# Side-chain chemistry at a FecR domain interface

A binder to this site has to satisfy several kinds of chemistry at once. A target helix carries hydrophobic side chains among charged ones, and beside it runs a glycine-containing strand with exposed backbone. Covering the nonpolar surface risks stripping water from polar groups that then need new partners.

The target is a FecR domain-containing protein from Sphingomonadaceae, and the sequence here may be a single domain of it.

Target sequence: MLSFDQAKLADVAAEFNRYNDHKLVIADSNAAAIRIGGTFQASNVQVFARLLRDAYGLRIDRMGDEVTISS

The starting design is a 94-residue minibinder that faces the target with its helices 1 and 2.

Starting sequence: SRVLRVRARGKRGGEEMEYVLYQDDDGRYYFAREDEGFDPARPPSPDAVTDADLFDMLDALREMMEDPSLSPEDREAAREGYEGVLAEWKRRQQ

Predicted starting complex, target first:
Amino acid sequence: MLSFDQAKLADVAAEFNRYNDHKLVIADSNAAAIRIGGTFQASNVQVFARLLRDAYGLRIDRMGDEVTISS
Amino acid sequence: SRVLRVRARGKRGGEEMEYVLYQDDDGRYYFAREDEGFDPARPPSPDAVTDADLFDMLDALREMMEDPSLSPEDREAAREGYEGVLAEWKRRQQ
């Protein structure tokens, strides 16, 4: 489990990337600055990426082992 | 207040799960497993639902929205439930 208290999305992505083969790439500064709180399954990056898309209207692009997040 | 009943079949852990969503007059969502005999007159506390529960519900509701064996009414209820759970998660980011 990963737990965050209003952490920047860039830092949150770095933590997920320590535990997942599919790497989150935060592509712009607006997305990188979003604050995230809560507790997440470290191994379920796909659910997390979908949450970002639906809650913040972010774009999700998958290319191989990378999942790129952009505003 | 509003009550949205959403049935979801979780595949993680091998257990079948049923959830209910209830929105009180303050706009707060209550999310509970229905196997405990949910009573709309005595809804459970919203704080009893963990972030992990919210994520399980989001995934299950998405599957229900995409399930062609469900009626259009049930798929719409799943869509409304998805938006409600998403709204609760966004509220927790505050």

All structures and binding outcomes here are computed predictions, with no measurement behind them. Each mutant is compared with the parent, the best design up to that point.

## Helix 2 beside the target's Ala55

The K90V swap is predicted to reduce affinity. In the parent, the binder's Lys90 lies against the target's Ala55, whereas the valine mutant has no reliable modelled position on the target. Valine is shorter than lysine and less suited to a helix, so lost reach or helix stability may be responsible. The starting design remains the parent.

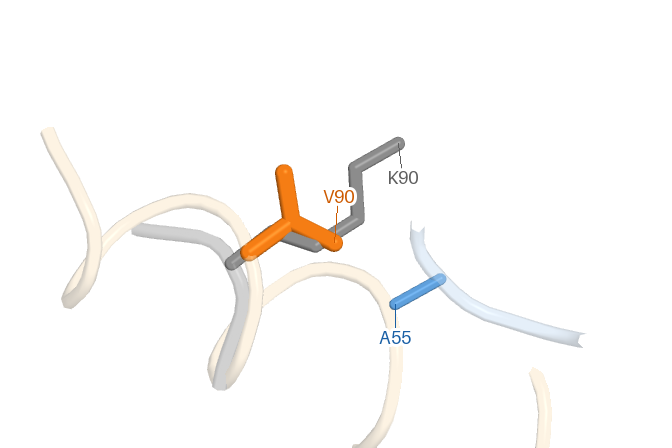
The K90V swap near the target's Ala55, with the old side chain in gray, the new one in orange and the target residue in blue. Each close-up shows one of several predicted models, with close polar atoms joined by dashes; a bond that most other predictions lack is treated as absent in the text.

For L86I, the predicted consequence for complex formation is a gain. The binder's Ile86 rests on the target's Asp54 and Ala55, as leucine does, and the new contacts arise elsewhere: binder Phe55 meets target Gln41, binder Leu58 meets target Leu51, and binder Trp89 meets target Ile36. Moving the side chain's branch point may let both helices settle more snugly. This mutant becomes the parent.

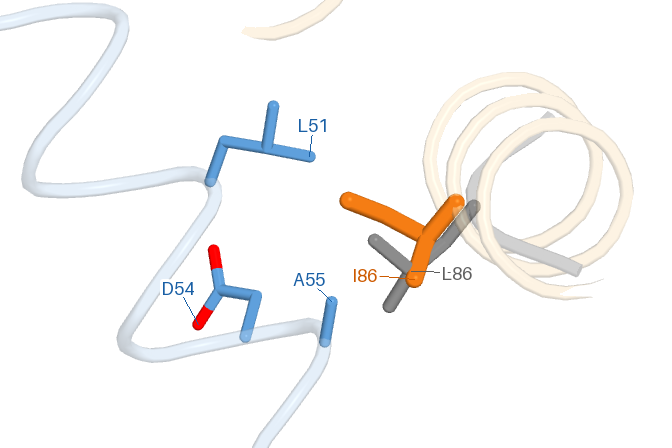
The L86I swap with the target's Leu51, Asp54 and Ala55.

## Around helix 1 and the target's hydrophobic patch

With F55W and L58N together, the interface is expected to bind far worse. The parent's Phe55 covers the target's Phe40, Gln41, Val47 and Phe48, and its Leu58 touches target Leu51. The mutant cannot be placed with confidence. Tryptophan may crowd the patch, or asparagine may put an unsatisfied amide against nonpolar surface, but the pair cannot separate these effects. Neither swap is kept.

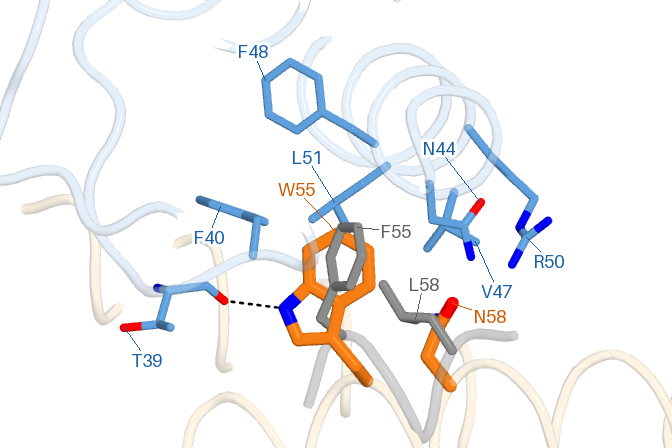
F55W and L58N among target residues including Phe40, Val47, Phe48 and Leu51.

F55T is modelled as roughly affinity-neutral. The binder's Thr55 still touches the target's Phe40 and Val47 but gives up Gln41 and Phe48. An aromatic ring therefore seems dispensable here, perhaps because threonine's methyl group preserves enough of the packing. The parent keeps phenylalanine.

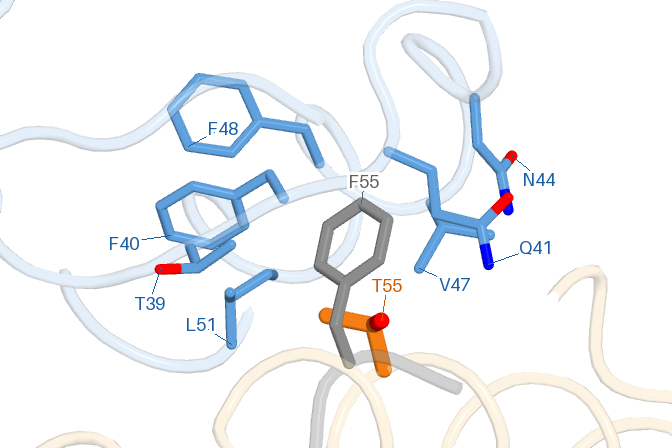
F55T facing target residues including Phe40, Gln41, Val47 and Phe48.

Pairing R62E with I86Y brings a large predicted loss in complex formation. The parent's Arg62 lies against the target's Arg50, so glutamate might seem a natural way to turn repulsion into attraction. Tyrosine, however, adds a bulky ring where binder Ile86 fits against target Asp54 and Ala55. No dependable complex emerges, and either swap could be responsible. The parent stands.

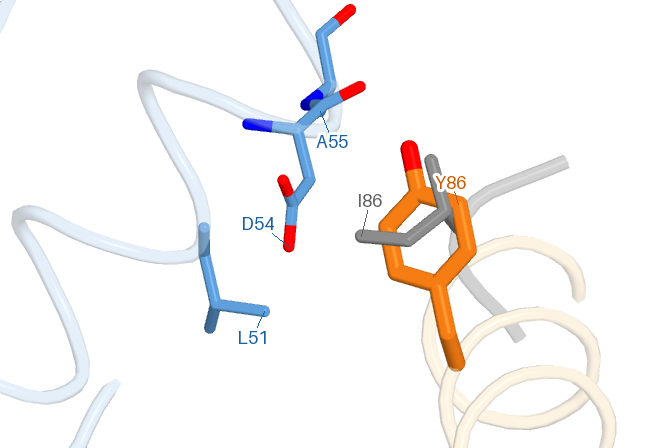
I86Y beside the target's Leu51, Asp54 and Ala55.

The mutant carrying D51E and A52G is predicted to bind about as well as the parent. The binder's Glu51 keeps the aspartate's contact with target Gly38, while its Gly52 only grazes target Thr39, where alanine packs in the parent. Binder Phe55 also loses target Gln41. These lost contacts appear to matter little, and the swaps are not carried forward.

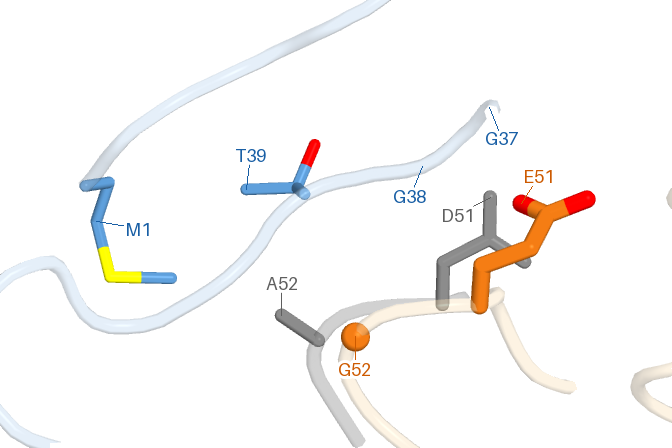
D51E and A52G with the target's Met1, Gly37, Gly38 and Thr39.

D56S is computed to be about neutral for affinity. Whether aspartate or serine, binder residue 56 only brushes the target's Gln41, which probably explains why removing its charge has so little effect. The parent is unchanged.

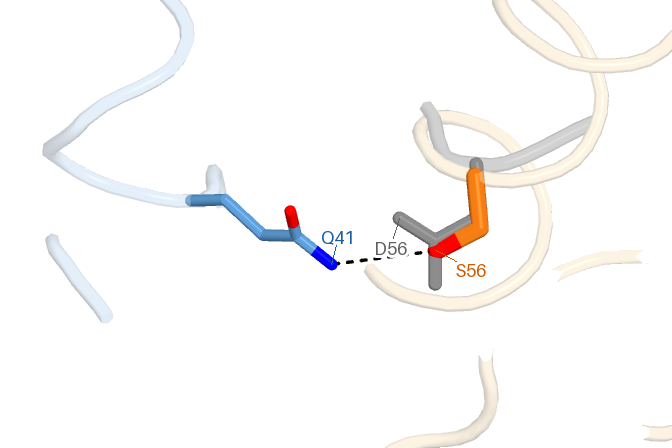
D56S next to the target's Gln41.

## Both binder helices along the target helix

For I86E with K90V, the modelled effect on complex formation is a large loss. The parent's Ile86 and Lys90 both lean on target Ala55, and the mutant finds no convincing bound arrangement. K90V is already unfavorable alone in the starting design. Glutamate may add to the cost by replacing hydrocarbon with negative charge beside the target's Asp54. Both swaps are dropped.

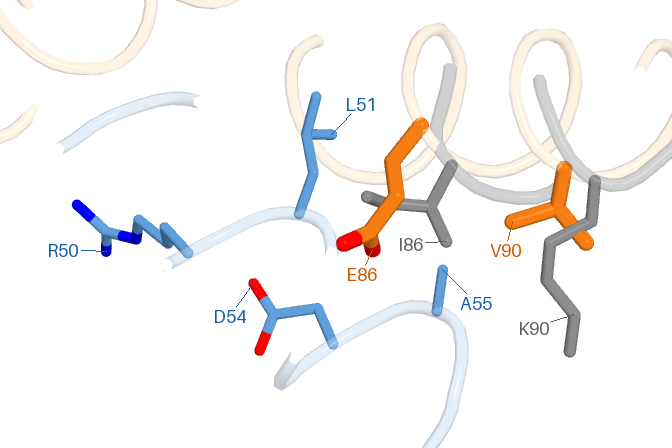
I86E and K90V with the target's Arg50, Leu51, Asp54 and Ala55.

With D51T, F55Y and K90R, the interface is expected to bind much as before. The binder's Thr51 stays on target Gly38 and adds a hydrogen bond to the backbone of target Thr39. Binder Tyr55 retains the ring's packing and bonds to the backbone of target Phe48, while binder Arg90 keeps contact with target Ala55. Elsewhere, binder Trp89 loses target Ile36. The new bonds may only repay the cost of removing water from their polar groups. The parent is retained.

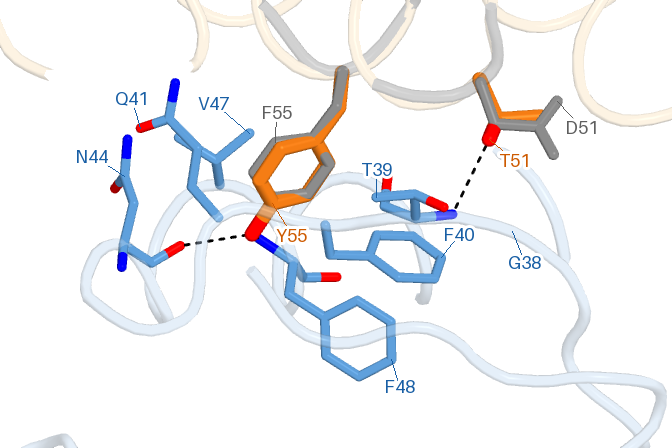
F55Y and D51T near target residues including Gly38, Thr39, Phe40 and Phe48.

Y82T is predicted to be affinity-reducing. The parent's Tyr82 both packs against the target's Asp54 and hydrogen-bonds to it, whereas threonine makes no lasting contact with the target. Both carry a hydroxyl, so the ring's reach and surface are the likely difference. Tyrosine stays.

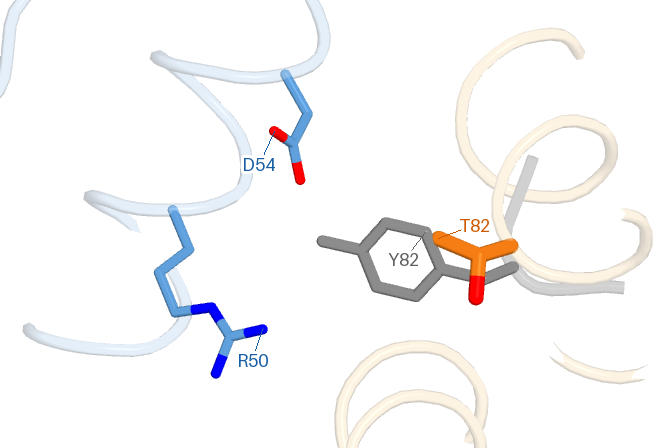
Y82T with the target's Arg50 and Asp54.

Combining F55L, R62D and I86L gives a large computed loss in complex formation. The swaps remove the binder's ring from the patch around target Phe40, put an acid at the position facing target Arg50, and undo the favorable L86I. That reversal probably contributes, but there is no trustworthy complex from which to apportion the loss. As with R62E, an acid at binder position 62 does not rescue the combination, and the parent stands.

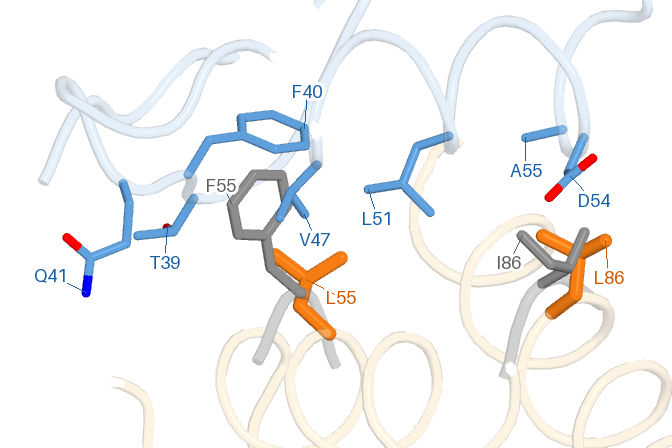
F55L and I86L with target residues including Phe40, Val47, Leu51, Asp54 and Ala55.

## Around the junction of target strand and helix

With R62Y and W89Y, the interface is predicted to bind better. The binder's Tyr62 keeps the packing against target Arg50 without bringing a like charge near it. Binder Tyr89 loses tryptophan's contact with target Ile36 but still covers the target's Phe40, Leu51, Ala55 and Tyr56, and it hydrogen-bonds to that tyrosine and to the backbone of target Gly37.

Elsewhere, binder Asp59 gains a hydrogen bond to target Asn44, and binder Gln93 gives up its own to target Gly37. Relief of repulsion and a ring with a well-placed hydroxyl are both plausible causes, and neither swap is tested alone. Both enter the new parent.

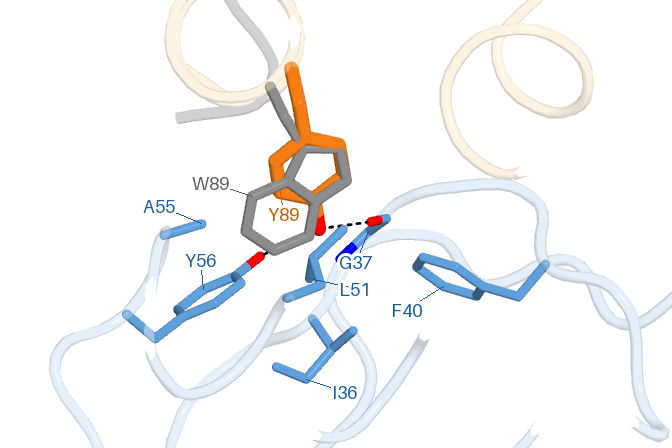
W89Y among the target's Ile36, Gly37, Phe40, Leu51, Ala55 and Tyr56.

Y89D is modelled as strongly affinity-reducing. The parent's Tyr89 joins hydrophobic packing to hydrogen bonds with target Gly37 and Tyr56, and with aspartate the binder has no credible placement. A short, charged side chain probably can neither span this gap nor sit comfortably by the target's Phe40 and Leu51. The swap is discarded.

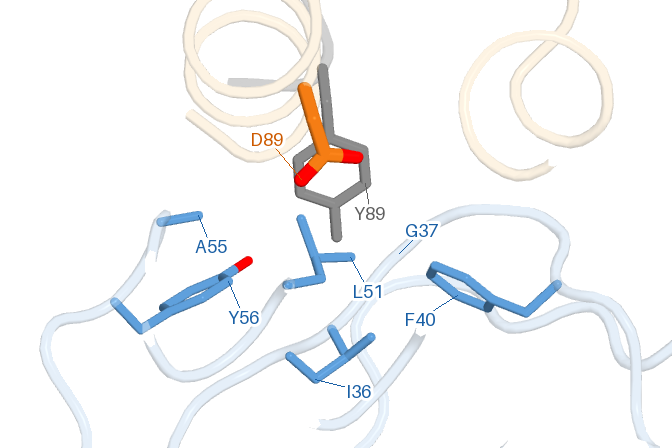
Y89D with target residues including Gly37, Phe40, Leu51 and Tyr56.

For Y29W, E83F and Q93H together, the predicted result is a gain in complex formation. The binder's Phe83 packs against target Asp54, where glutamate makes no steady contact, and the swap also removes a negative charge from that neighborhood. Binder His93 extends glutamine's packing from target Gly37 to Gly38 and uses its backbone to hydrogen-bond to target Gln6.

Binder residue 29, in strand 3, has no stable target contact in either form, so contacts suggest no role for it. Binder Ala52 loses its packing on target Thr39. Broader coverage by helix 2 may explain the gain, though no swap is isolated. All three pass into the parent.

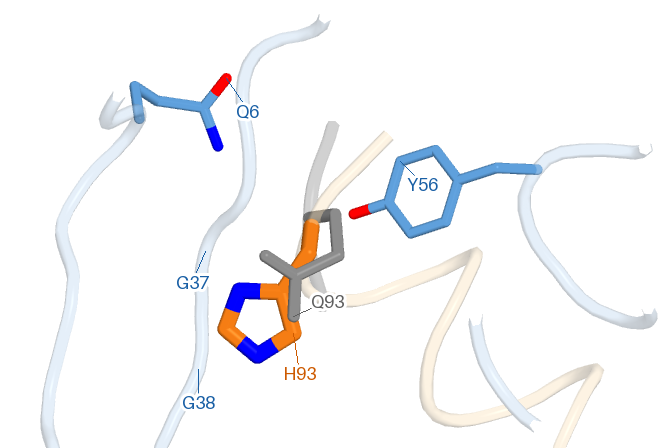
Q93H beside the target's Gln6, Gly37, Gly38 and Tyr56.

The D56N mutant is expected to bind about the same as the parent. The binder's Asn56 forms a hydrogen bond to target Gln41, which aspartate only skims. At the edge of an interface, such a bond may be worth little more than the bonds to water it replaces. The parent keeps aspartate.

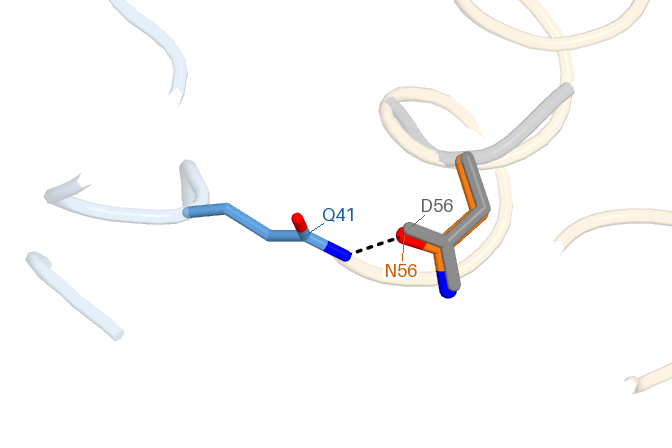
D56N alongside the target's Gln41.

Y89I with K90W is predicted to reduce affinity sharply. Isoleucine lacks the ring and hydroxyl with which binder Tyr89 engages target Gly37 and Tyr56, and tryptophan adds bulk where binder Lys90 meets target Ala55. Either could disturb the fit, and the mutant's binding geometry is too uncertain to say which. Neither is adopted.

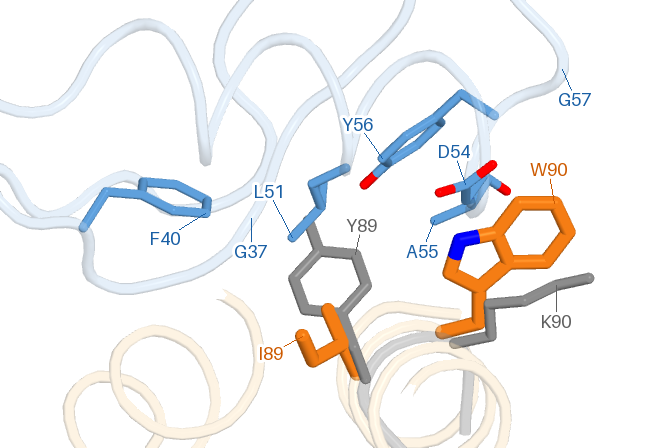
Y89I and K90W laid onto the parent's pose, with target residues including Gly37, Phe40, Leu51, Ala55 and Tyr56.

The computed consequence of Y89L is a large loss in complex formation. Leucine is hydrophobic and suits a helix, yet it yields no well-defined complex. Nonpolar character alone thus seems insufficient at binder position 89, which probably needs a ring's breadth over target Phe40 and Leu51, perhaps helped by hydrogen bonding. The parent keeps tyrosine.

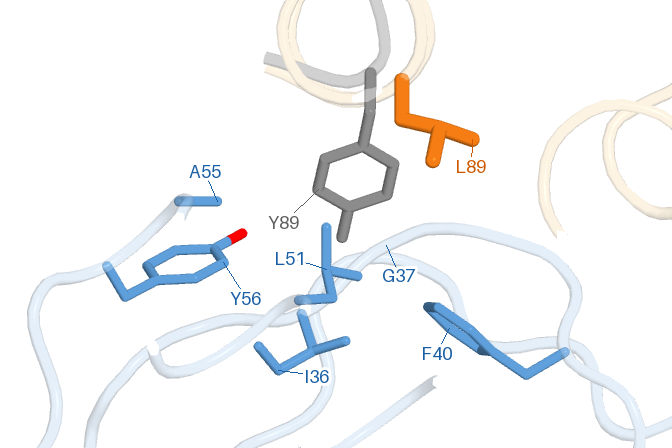
Y89L with the target's Ile36, Gly37, Phe40, Leu51, Ala55 and Tyr56.

## The whole interface

The best design carries Y29W, R62Y, E83F, L86I, W89Y and Q93H. It is predicted to bind far better than the starting design, and its interface is modelled with confidence.

Final sequence: SRVLRVRARGKRGGEEMEYVLYQDDDGRWYFAREDEGFDPARPPSPDAVTDADLFDMLDALYEMMEDPSLSPEDREAAREGYFGVIAEYKRRHQ

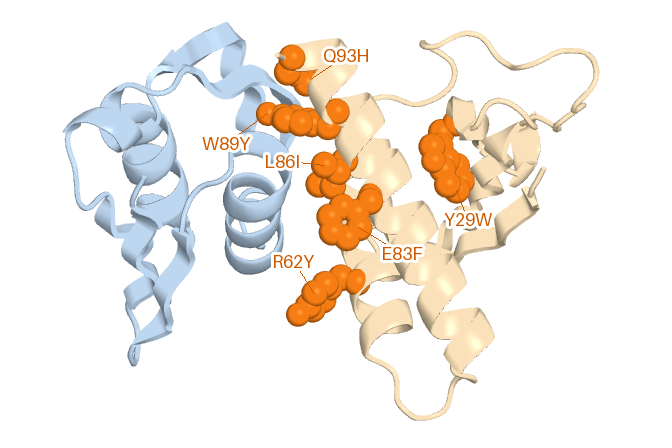
The whole final complex, with the target in pale blue, the binder in pale orange and side chains that differ from the start as orange spheres.

The predictions favor an interface carried largely by binder helix 2. They point to an aromatic residue at position 89, where tyrosine covers the target's Phe40, Leu51, Ala55 and Tyr56 while bonding across to its strand. At binder position 82 they prefer tyrosine, which reaches target Asp54, and at 86 they prefer isoleucine to leucine. Binder position 90 appears to suit a long, flexible side chain such as lysine or arginine. The binder's Phe83 and His93 extend this face, though their support comes only from a combined mutant.

On binder helix 1, the favored design sets uncharged Tyr62 against target Arg50 and keeps the salt bridge from binder Asp59 to that arginine, a contact no swap tests directly. Binder position 55 accepts phenylalanine, threonine or, in combination, tyrosine, all of which touch the target's Phe40 and Val47. Extra hydrogen bonds from binder positions 51, 55 and 56 bring no evident predicted benefit.

The predictions argue most clearly against aspartate or leucine at binder position 89, threonine at 82 and valine at 90. Acids at 62, tyrosine or glutamate at 86, tryptophan or leucine at 55, asparagine at 58, isoleucine at 89 and tryptophan at 90 also warrant caution, although each appears only in combinations predicted to bind far worse and its own cost is unknown.